Q: The target is human Protein C10: ASASTQPAALSAEQAKVVLAEVIQAFSAPENAVRMDEARDNACNDMGKMLQFVLPVATQIQQEVIKAYGFSCDGEGVLKFARLVKSYEAQDPEIASLSGKLKALFLPPMTLPPHGPAAGGSVAAS

The starting design is a 79-residue minibinder: SLAAEVREAERLIRRVLSSPRLFRRFRRRMGVSDREAMRRLMLAHILMGQGSDSDEEAMRLRARMFRRFFEEIAREPDQ

Here is the predicted structure of the unmutated complex.
């Protein structure tokens, strides 16, 4: 049954629109607060990032992509991620947007950069 | 190299996915159902290799932290 109800095949241009909307959703005040709280709870620990940050990011993304034919659950997020990956090698804009989204899901973890610029309160990206 | 570090992290994730014993350790650490644990591992695998050509140092750091975490899972004794 669900095998015959698969996500619409999105063109690269459509994928860019959806990616931009997902990235924008992370900027909504309610979502930004939720992500900041999750990141604070994770305390620079990958295990805790997987426990606390990943579920929040998944929930934010599934609410957006359901409008484009993806199931509103973690499976839909996985299918969208695979679709985006299929375009990354061919489309530099999709690769750039995908990188921004990845950074929102799993933000740069703090070890100071190895260079001399590591004096700030926020690690350079 | 970044590619080598990402490949190593991906290999460890696949090892956890394919080993019932390691998967149970991961699930226990996460405190979730089998289905949710599987979903998180699959997302971690995709996110590890998914394009970020503009922030190589962040990707390298992320790959090292994934590797460190999954090496811990691989070494933990069953309780």
């Amino acid at each position: 049954a669900s095998a015959s109800t698969q996500p619409a095949a999105l063109s690269a241009e459509q994928a860019k629109v959806v990616l931009a909307e997902v990235i924008q959703a992370f900027s909504a005040p309610e979502n930004a607060v939720r992500m900041d709280e999750a990141r604070d709870n994770a305390c620079n620990d990958m295990g805790k990032m997987l426990q606390f940050v990943l579920p929040v990011a998944t929930q934010i993304q599934q609410e957006v992509i359901k409008a484009y034919g993806f199931s509103c659950d973690g499976e839909g997020v996985l299918k969208f991620a695979r679709l985006v990956k299929s375009y990354e090698a061919q489309d530099p804009e999709i690769a750039s947007l995908s990188g921004k989204l990845k950074a929102l899901f799993l933000p740069p973890m703090t070890l100071p950069p190895h260079g001399p610029a590591a004096g700030g309160s926020v690690a350079a990206s | 190299s970044l590619a080598a570090e990402v490949r190593e992290a991906e290999r460890l994730i696949r090892r956890v996915l394919s080993s019932p014993r390691l998967f149970r350790r991961f699930r226990r650490r996460m405190g979730v159902s089998d289905r949710e644990a599987m979903r998180r591992l699959m997302l971690a695998h995709i996110l590890m290799g998914q394009g970020s050509d503009s922030d190589e140092e962040a990707m390298r750091l992320r790959a090292r932290m994934f590797r460190r975490f999954f090496e811990e899972i691989a070494r933990e004794p069953d309780q």

A: All structures and binding effects here are inferred by computation, not measured.

Q: The first step combines L61R and R62F in binder helix 4. Leu61 touches target Met109 and Leu111; Arg62 touches target Lys102 and hydrogen-bonds to Leu106's backbone. Is predicted binding worse or better?

A: Worse, so the start remains the working design. Arg61 hydrogen-bonds to target Thr110, and Phe62 meets target Met46 and Met49. Binder Glu72 approaches target Asp45, possibly causing repulsion.

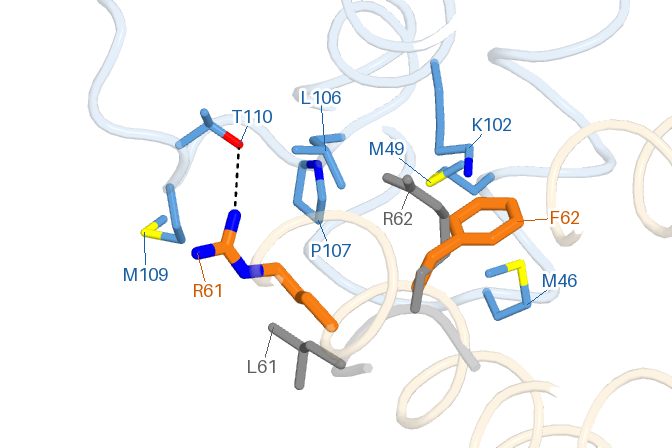
L61R and R62F (old side chains gray, new orange) with target Met46, Met49 and Thr110 (blue). Throughout, dashed lines are the polar contacts of just the one model drawn; only those that persist from model to model count as bonds in the text.

Q: Binder Arg29, in helix 2, has a backbone hydrogen bond with target Gln51. Does R29H reduce affinity?

A: No, predicted affinity seems steady, and the replacement is not kept. His29 touches target Gly47 and preserves the bond, which presumably needs no arginine.

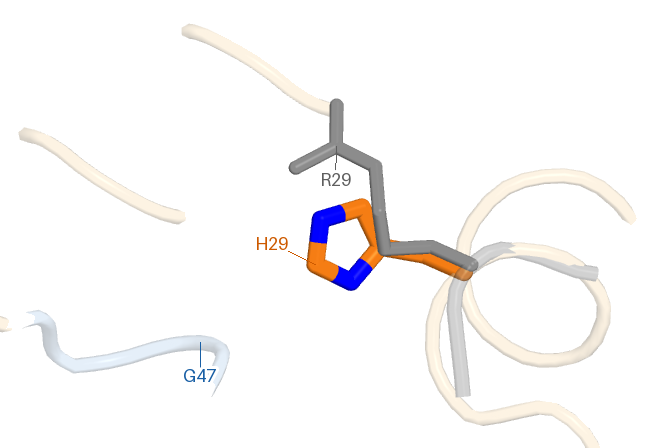
R29H beside target Gly47.

Q: Binder Met30 lies against target Gly47, Leu50 and Gln51, while the binder's loop residue Asp55 has no lasting contact. With M30D and D55T, does the binder become less sticky?

A: Yes, far less in the prediction, so both are dropped. No reliable bound arrangement emerges. A charge beside hydrophobic target Leu50 may be costly, though neither replacement is isolated.

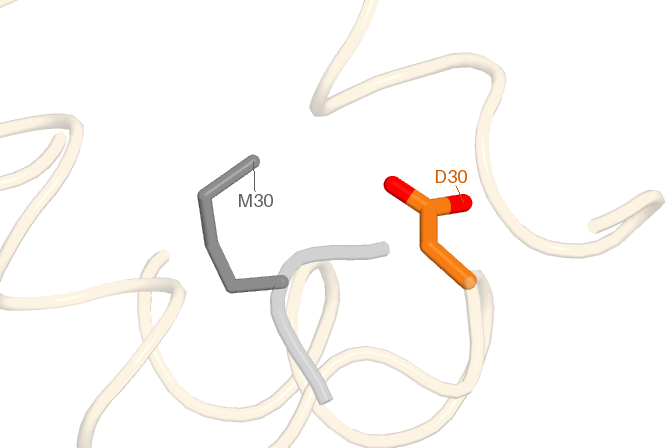
M30D, with the old binder overlaid on the new pose.

Q: Would L61R alone, replacing the leucine against target Met109 and Leu111, leave binding unaffected?

A: Yes, essentially, as modelled; it is not kept. Arg61 only grazes target Pro108 and Met109, but a new salt bridge from binder Arg35 to target Glu75 may compensate.

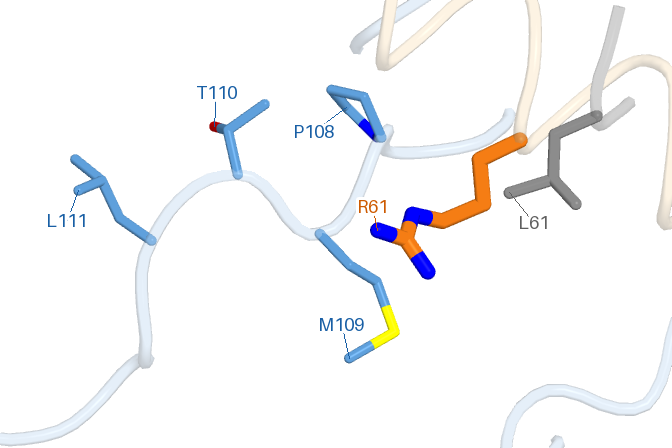
L61R near target Pro108, Met109 and Leu111.

Q: Binder Gly49, in helix 3, skims target Lys85 and Lys102, and Arg62 engages target Lys102 and Leu106. Is binding worse or better with G49A and R62K?

A: Neither; the prediction and working design are unchanged. Ala49 stays peripheral. Lys62 loses the hydrogen bond but touches target Leu106 and Met109, its long side chain perhaps standing in for arginine's.

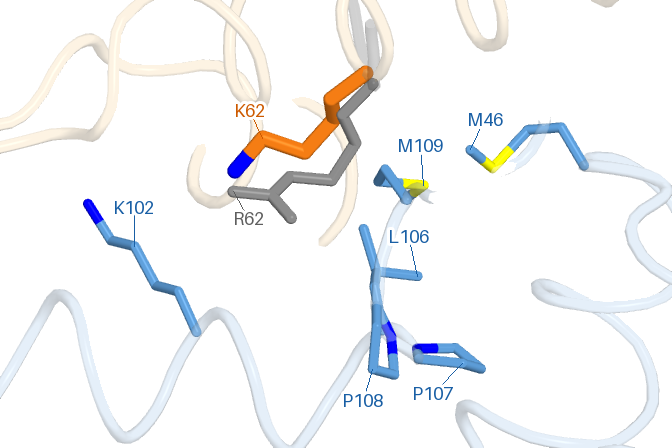
R62K with target Lys102, Leu106 and Met109.

Q: Binder Met42 (helix 3) touches target Leu78, and Phe66 (helix 4) covers target Met46, Leu50 and Leu106. Do M42Y and F66W reduce affinity?

A: Yes, computed affinity decreases, and neither stays. Both keep their partners, but binder Phe26 leaves target Leu50, suggesting that the added bulk disturbs neighboring packing.

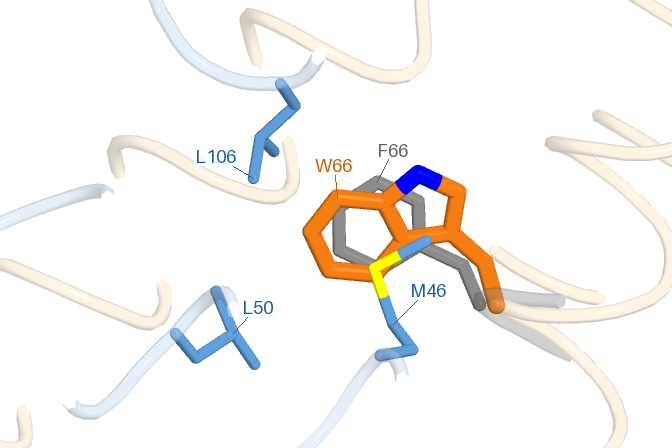
F66W with target Met46, Leu50 and Leu106.

Q: Binder Phe26 (helix 2) rests on target Leu50, and Gln50, in the binder's loop, hydrogen-bonds with target Glu88 and Lys102. Do F26N and Q50Y make the binder less sticky?

A: Yes, it is predicted to be far less sticky, so both are discarded. Its placement becomes uncertain; lost hydrophobic contact or a crowded loop could be responsible.

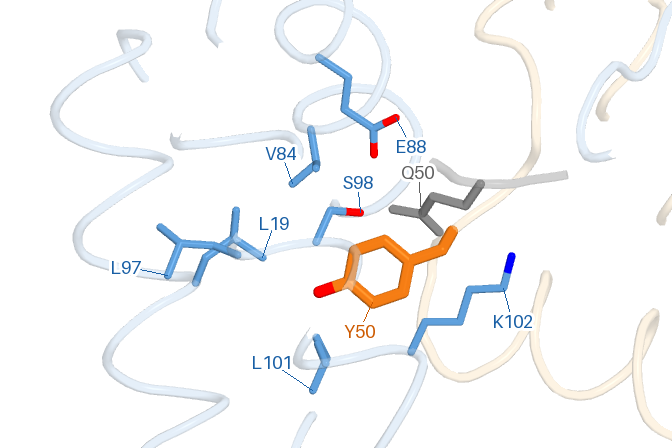
Q50Y with target Glu88, Ser98, Leu101 and Lys102.

Q: Binder Gln50 bonds with target Glu88 and Lys102, Ala58 (helix 4) touches target Pro108, and Arg62 meets target Lys102 and Leu106. Would Q50M, A58L and R62F leave binding unaffected?

A: No, predicted binding rises greatly, and this becomes the working design. Met50 nestles against target Ser98, Leu101 and Lys102, keeping the backbone bond. Leu58 contacts target Lys102 and Ala103, and Phe62 target Lys102 and Leu106. Together they plausibly enclose the lysine's hydrocarbon stem, though none can be credited alone.

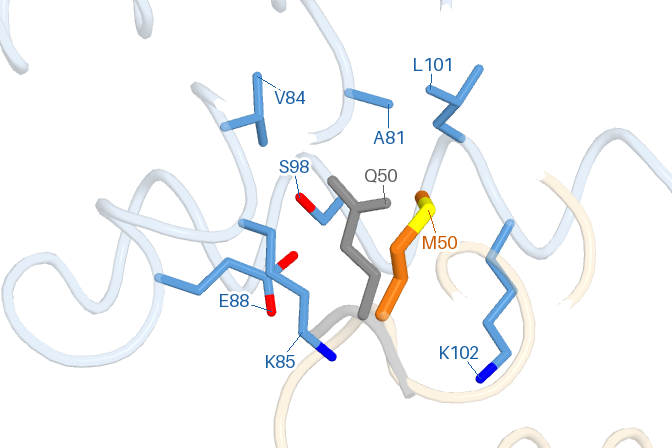
Q50M among target Glu88, Ser98, Leu101 and Lys102.

Q: Binder Met30 touches target Leu50 and Gln51, Ile46 (helix 3) target Ala81, and Met65 (helix 4) target Asn44, Met46 and Leu106. Is binding worse or better with M30H, I46W and M65V?

A: Far worse as computed, with no dependable pose, so none is retained. Rings and a short, branched valine may fit these surfaces poorly.

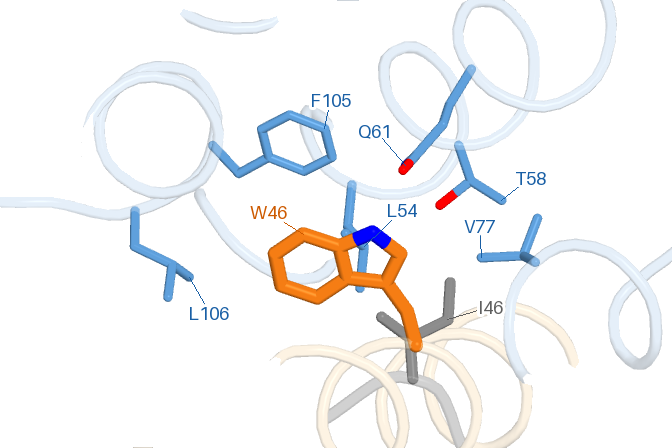
I46W with target Leu54, Val77 and Phe105, the old binder overlaid on the new pose.

Q: Binder Phe26 contacts target Leu50, which Phe70 (helix 4) just brushes, and binder Met48 (helix 3) has a backbone bond with target Lys102. Do F26I, M48Y and F70G reduce affinity?

A: Yes, predicted affinity falls sharply, and all are dropped. No convincing complex forms; removing aromatic rings and putting glycine in a helix might destabilize the binder.

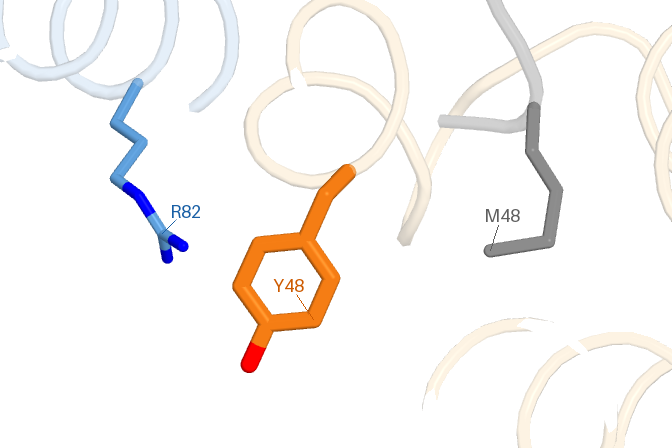
M48Y near target Arg82, the old binder overlaid on the new pose.

Q: Gly51, in the binder's loop, has a backbone bond with target Glu88, and Phe66 touches target Met46. With G51L and F66V, is the binder less sticky?

A: Yes, far less in the model, so neither is kept. The pose is unreliable. Perhaps the loop needs glycine's flexibility, or valine suits the helix poorly.

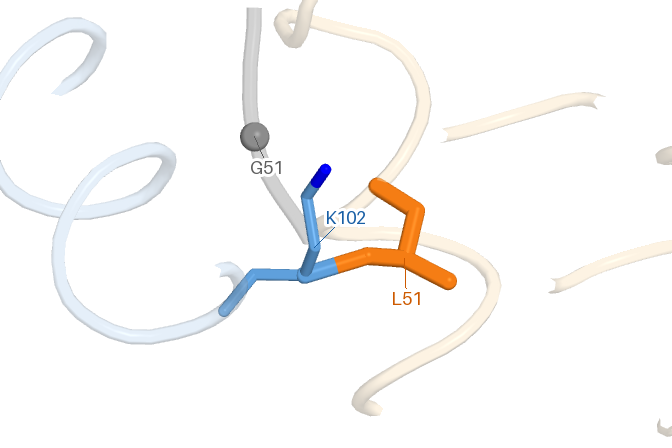
G51L near target Lys102, the old binder overlaid on the new pose.

Q: Binder Arg39 (helix 3) touches target Gly74, and Leu61 now touches target Leu106. Is it true that R39L and L61R would leave binding unaffected?

A: No, modelled binding rises, and both join the working design. Leu39 covers target Gly74 and hydrophobic Leu78. Arg61 lies along target Leu106 and Met109, hydrogen-bonding to Asn44 and Pro107's backbone. Since L61R alone is neutral in the starting design, the gain may reflect Leu39, the arginine's changed surroundings, or both.

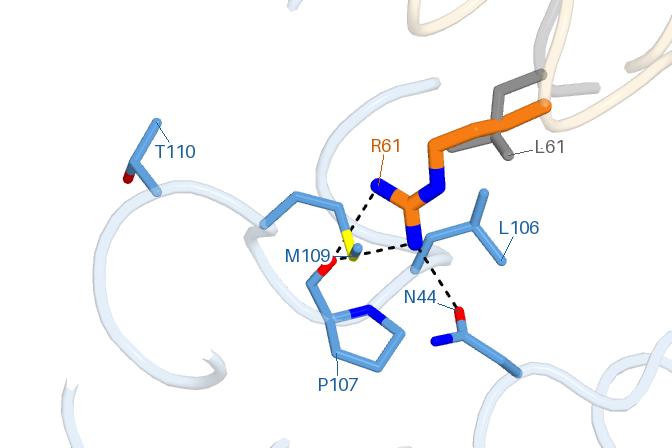
L61R with target Asn44, Leu106, Pro107 and Met109.

Q: Binder Phe66 now contacts target Met46 and Leu50. Is binding worse or better with F66I?

A: Worse, by prediction, so Phe66 stays. Ile66 reaches only target Met46, and binder Arg35 loses its salt bridge to target Glu75. Branching next to the backbone may strain the helix.

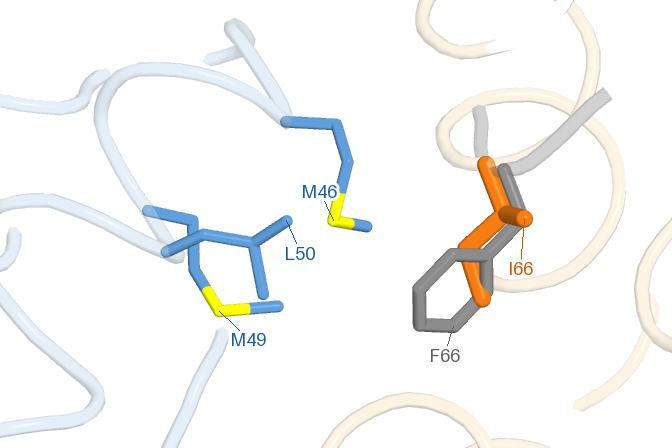
F66I with target Met46, Met49 and Leu50.

Q: Binder Leu58 sits against target Lys102 and Ala103. Does L58E reduce affinity?

A: Yes, expected affinity drops steeply, so Leu58 stays. Glu58 leaves both partners and merely brushes target Met109. Despite the lysine's charge, this patch apparently prefers hydrophobic cover.

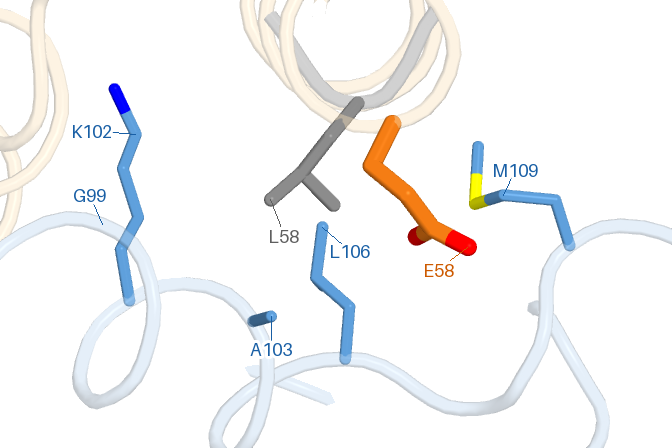
L58E with target Lys102, Ala103 and Met109.

Q: Binder Leu47 (helix 3) touches target Lys102 and Phe105, and Met50 touches target Ser98, Leu101 and Lys102. Do L47S and M50Y make the binder less sticky?

A: Yes, less sticky as predicted; neither is adopted. Ser47 keeps only a backbone bond to target Lys102, and Tyr50 skims target Glu88 and Ala89. Lost hydrophobic packing is the likely cost.

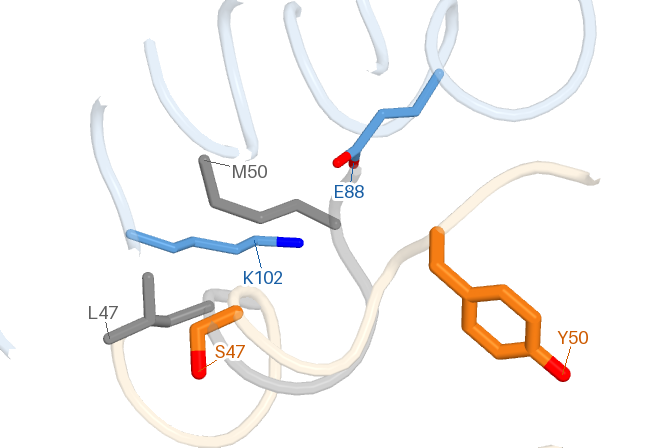
L47S and M50Y with target Glu88 and Lys102, the old binder overlaid on the new pose.

Q: Binder Leu47 has those same partners, and Phe69 (helix 4) covers target Met46, Gly47 and Leu50. Would L47W and F69Y leave binding unaffected?

A: No, computed binding drops greatly, and both are discarded. Trp47 meets target Leu54 and Phe105, keeping only its backbone bond with Lys102, while Tyr69 keeps its partners. Tryptophan may displace binder Leu43 from target Leu54, but the contacts hardly explain so large a loss.

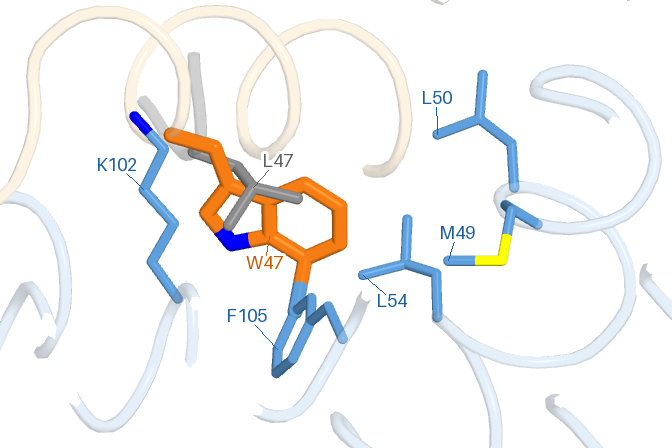
L47W with target Leu54, Lys102 and Phe105.

Q: Is binding worse or better with F66A, which replaces the binder's ring against target Met46 and Leu50?

A: Slightly better in the prediction, and it is kept. Ala66 scarcely reaches target Met46, while binder Ala44 gains target Leu50 and binder Phe62 gains target Met49. Alanine favors helices and may let its neighbors settle closer than branched or bulky residues do.

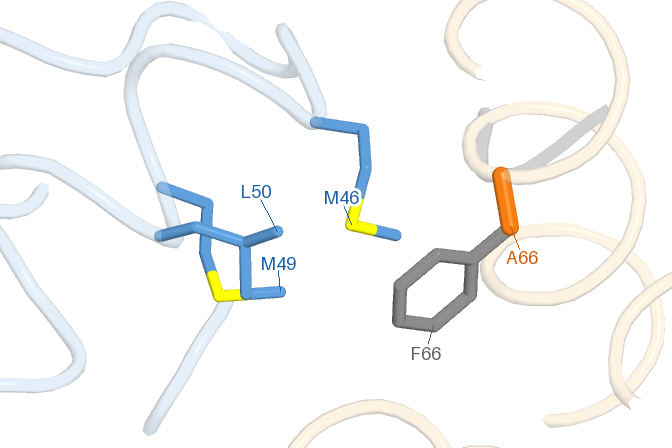
F66A with target Met46, Met49 and Leu50.

Q: Which design is best overall?

A: The one carrying R39L, Q50M, A58L, L61R, R62F and F66A, predicted to bind far better than the start, with a confidently modelled interface: SLAAEVREAERLIRRVLSSPRLFRRFRRRMGVSDREAMLRLMLAHILMGMGSDSDEELMRRFARMARRFFEEIAREPDQ

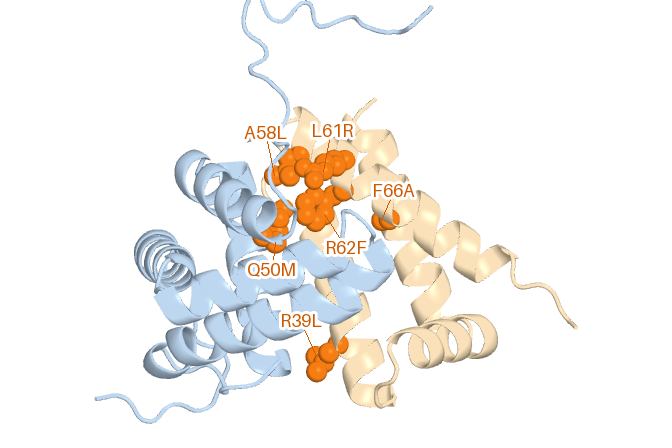
The final complex, target pale blue and binder pale orange, with changed side chains as orange spheres.

Q: What does this target want from a binder?

A: The predictions favor hydrophobic side chains around target Lys102, supplied by binder Leu47, Met50, Leu58 and Phe62, with the clearest evidence for Leu58. They also favor nonpolar cover from binder Phe26, Met30, Met65 and Phe69 around target Met46 and Leu50, and from binder Leu39, Met42, Leu43 and Ile46 along the target helix bearing Leu78. Binder Arg35, Arg40 and Arg61 add polar links, and Gly51 a backbone bond. At binder position 66, alanine does slightly better than phenylalanine.

They disfavor glutamate at binder position 58 and isoleucine at 66. Less certainly, because these come in combined steps, they disfavor polar residues at 26, 30 and 47, large aromatics at 46, 47 and 50, and losing Gly51.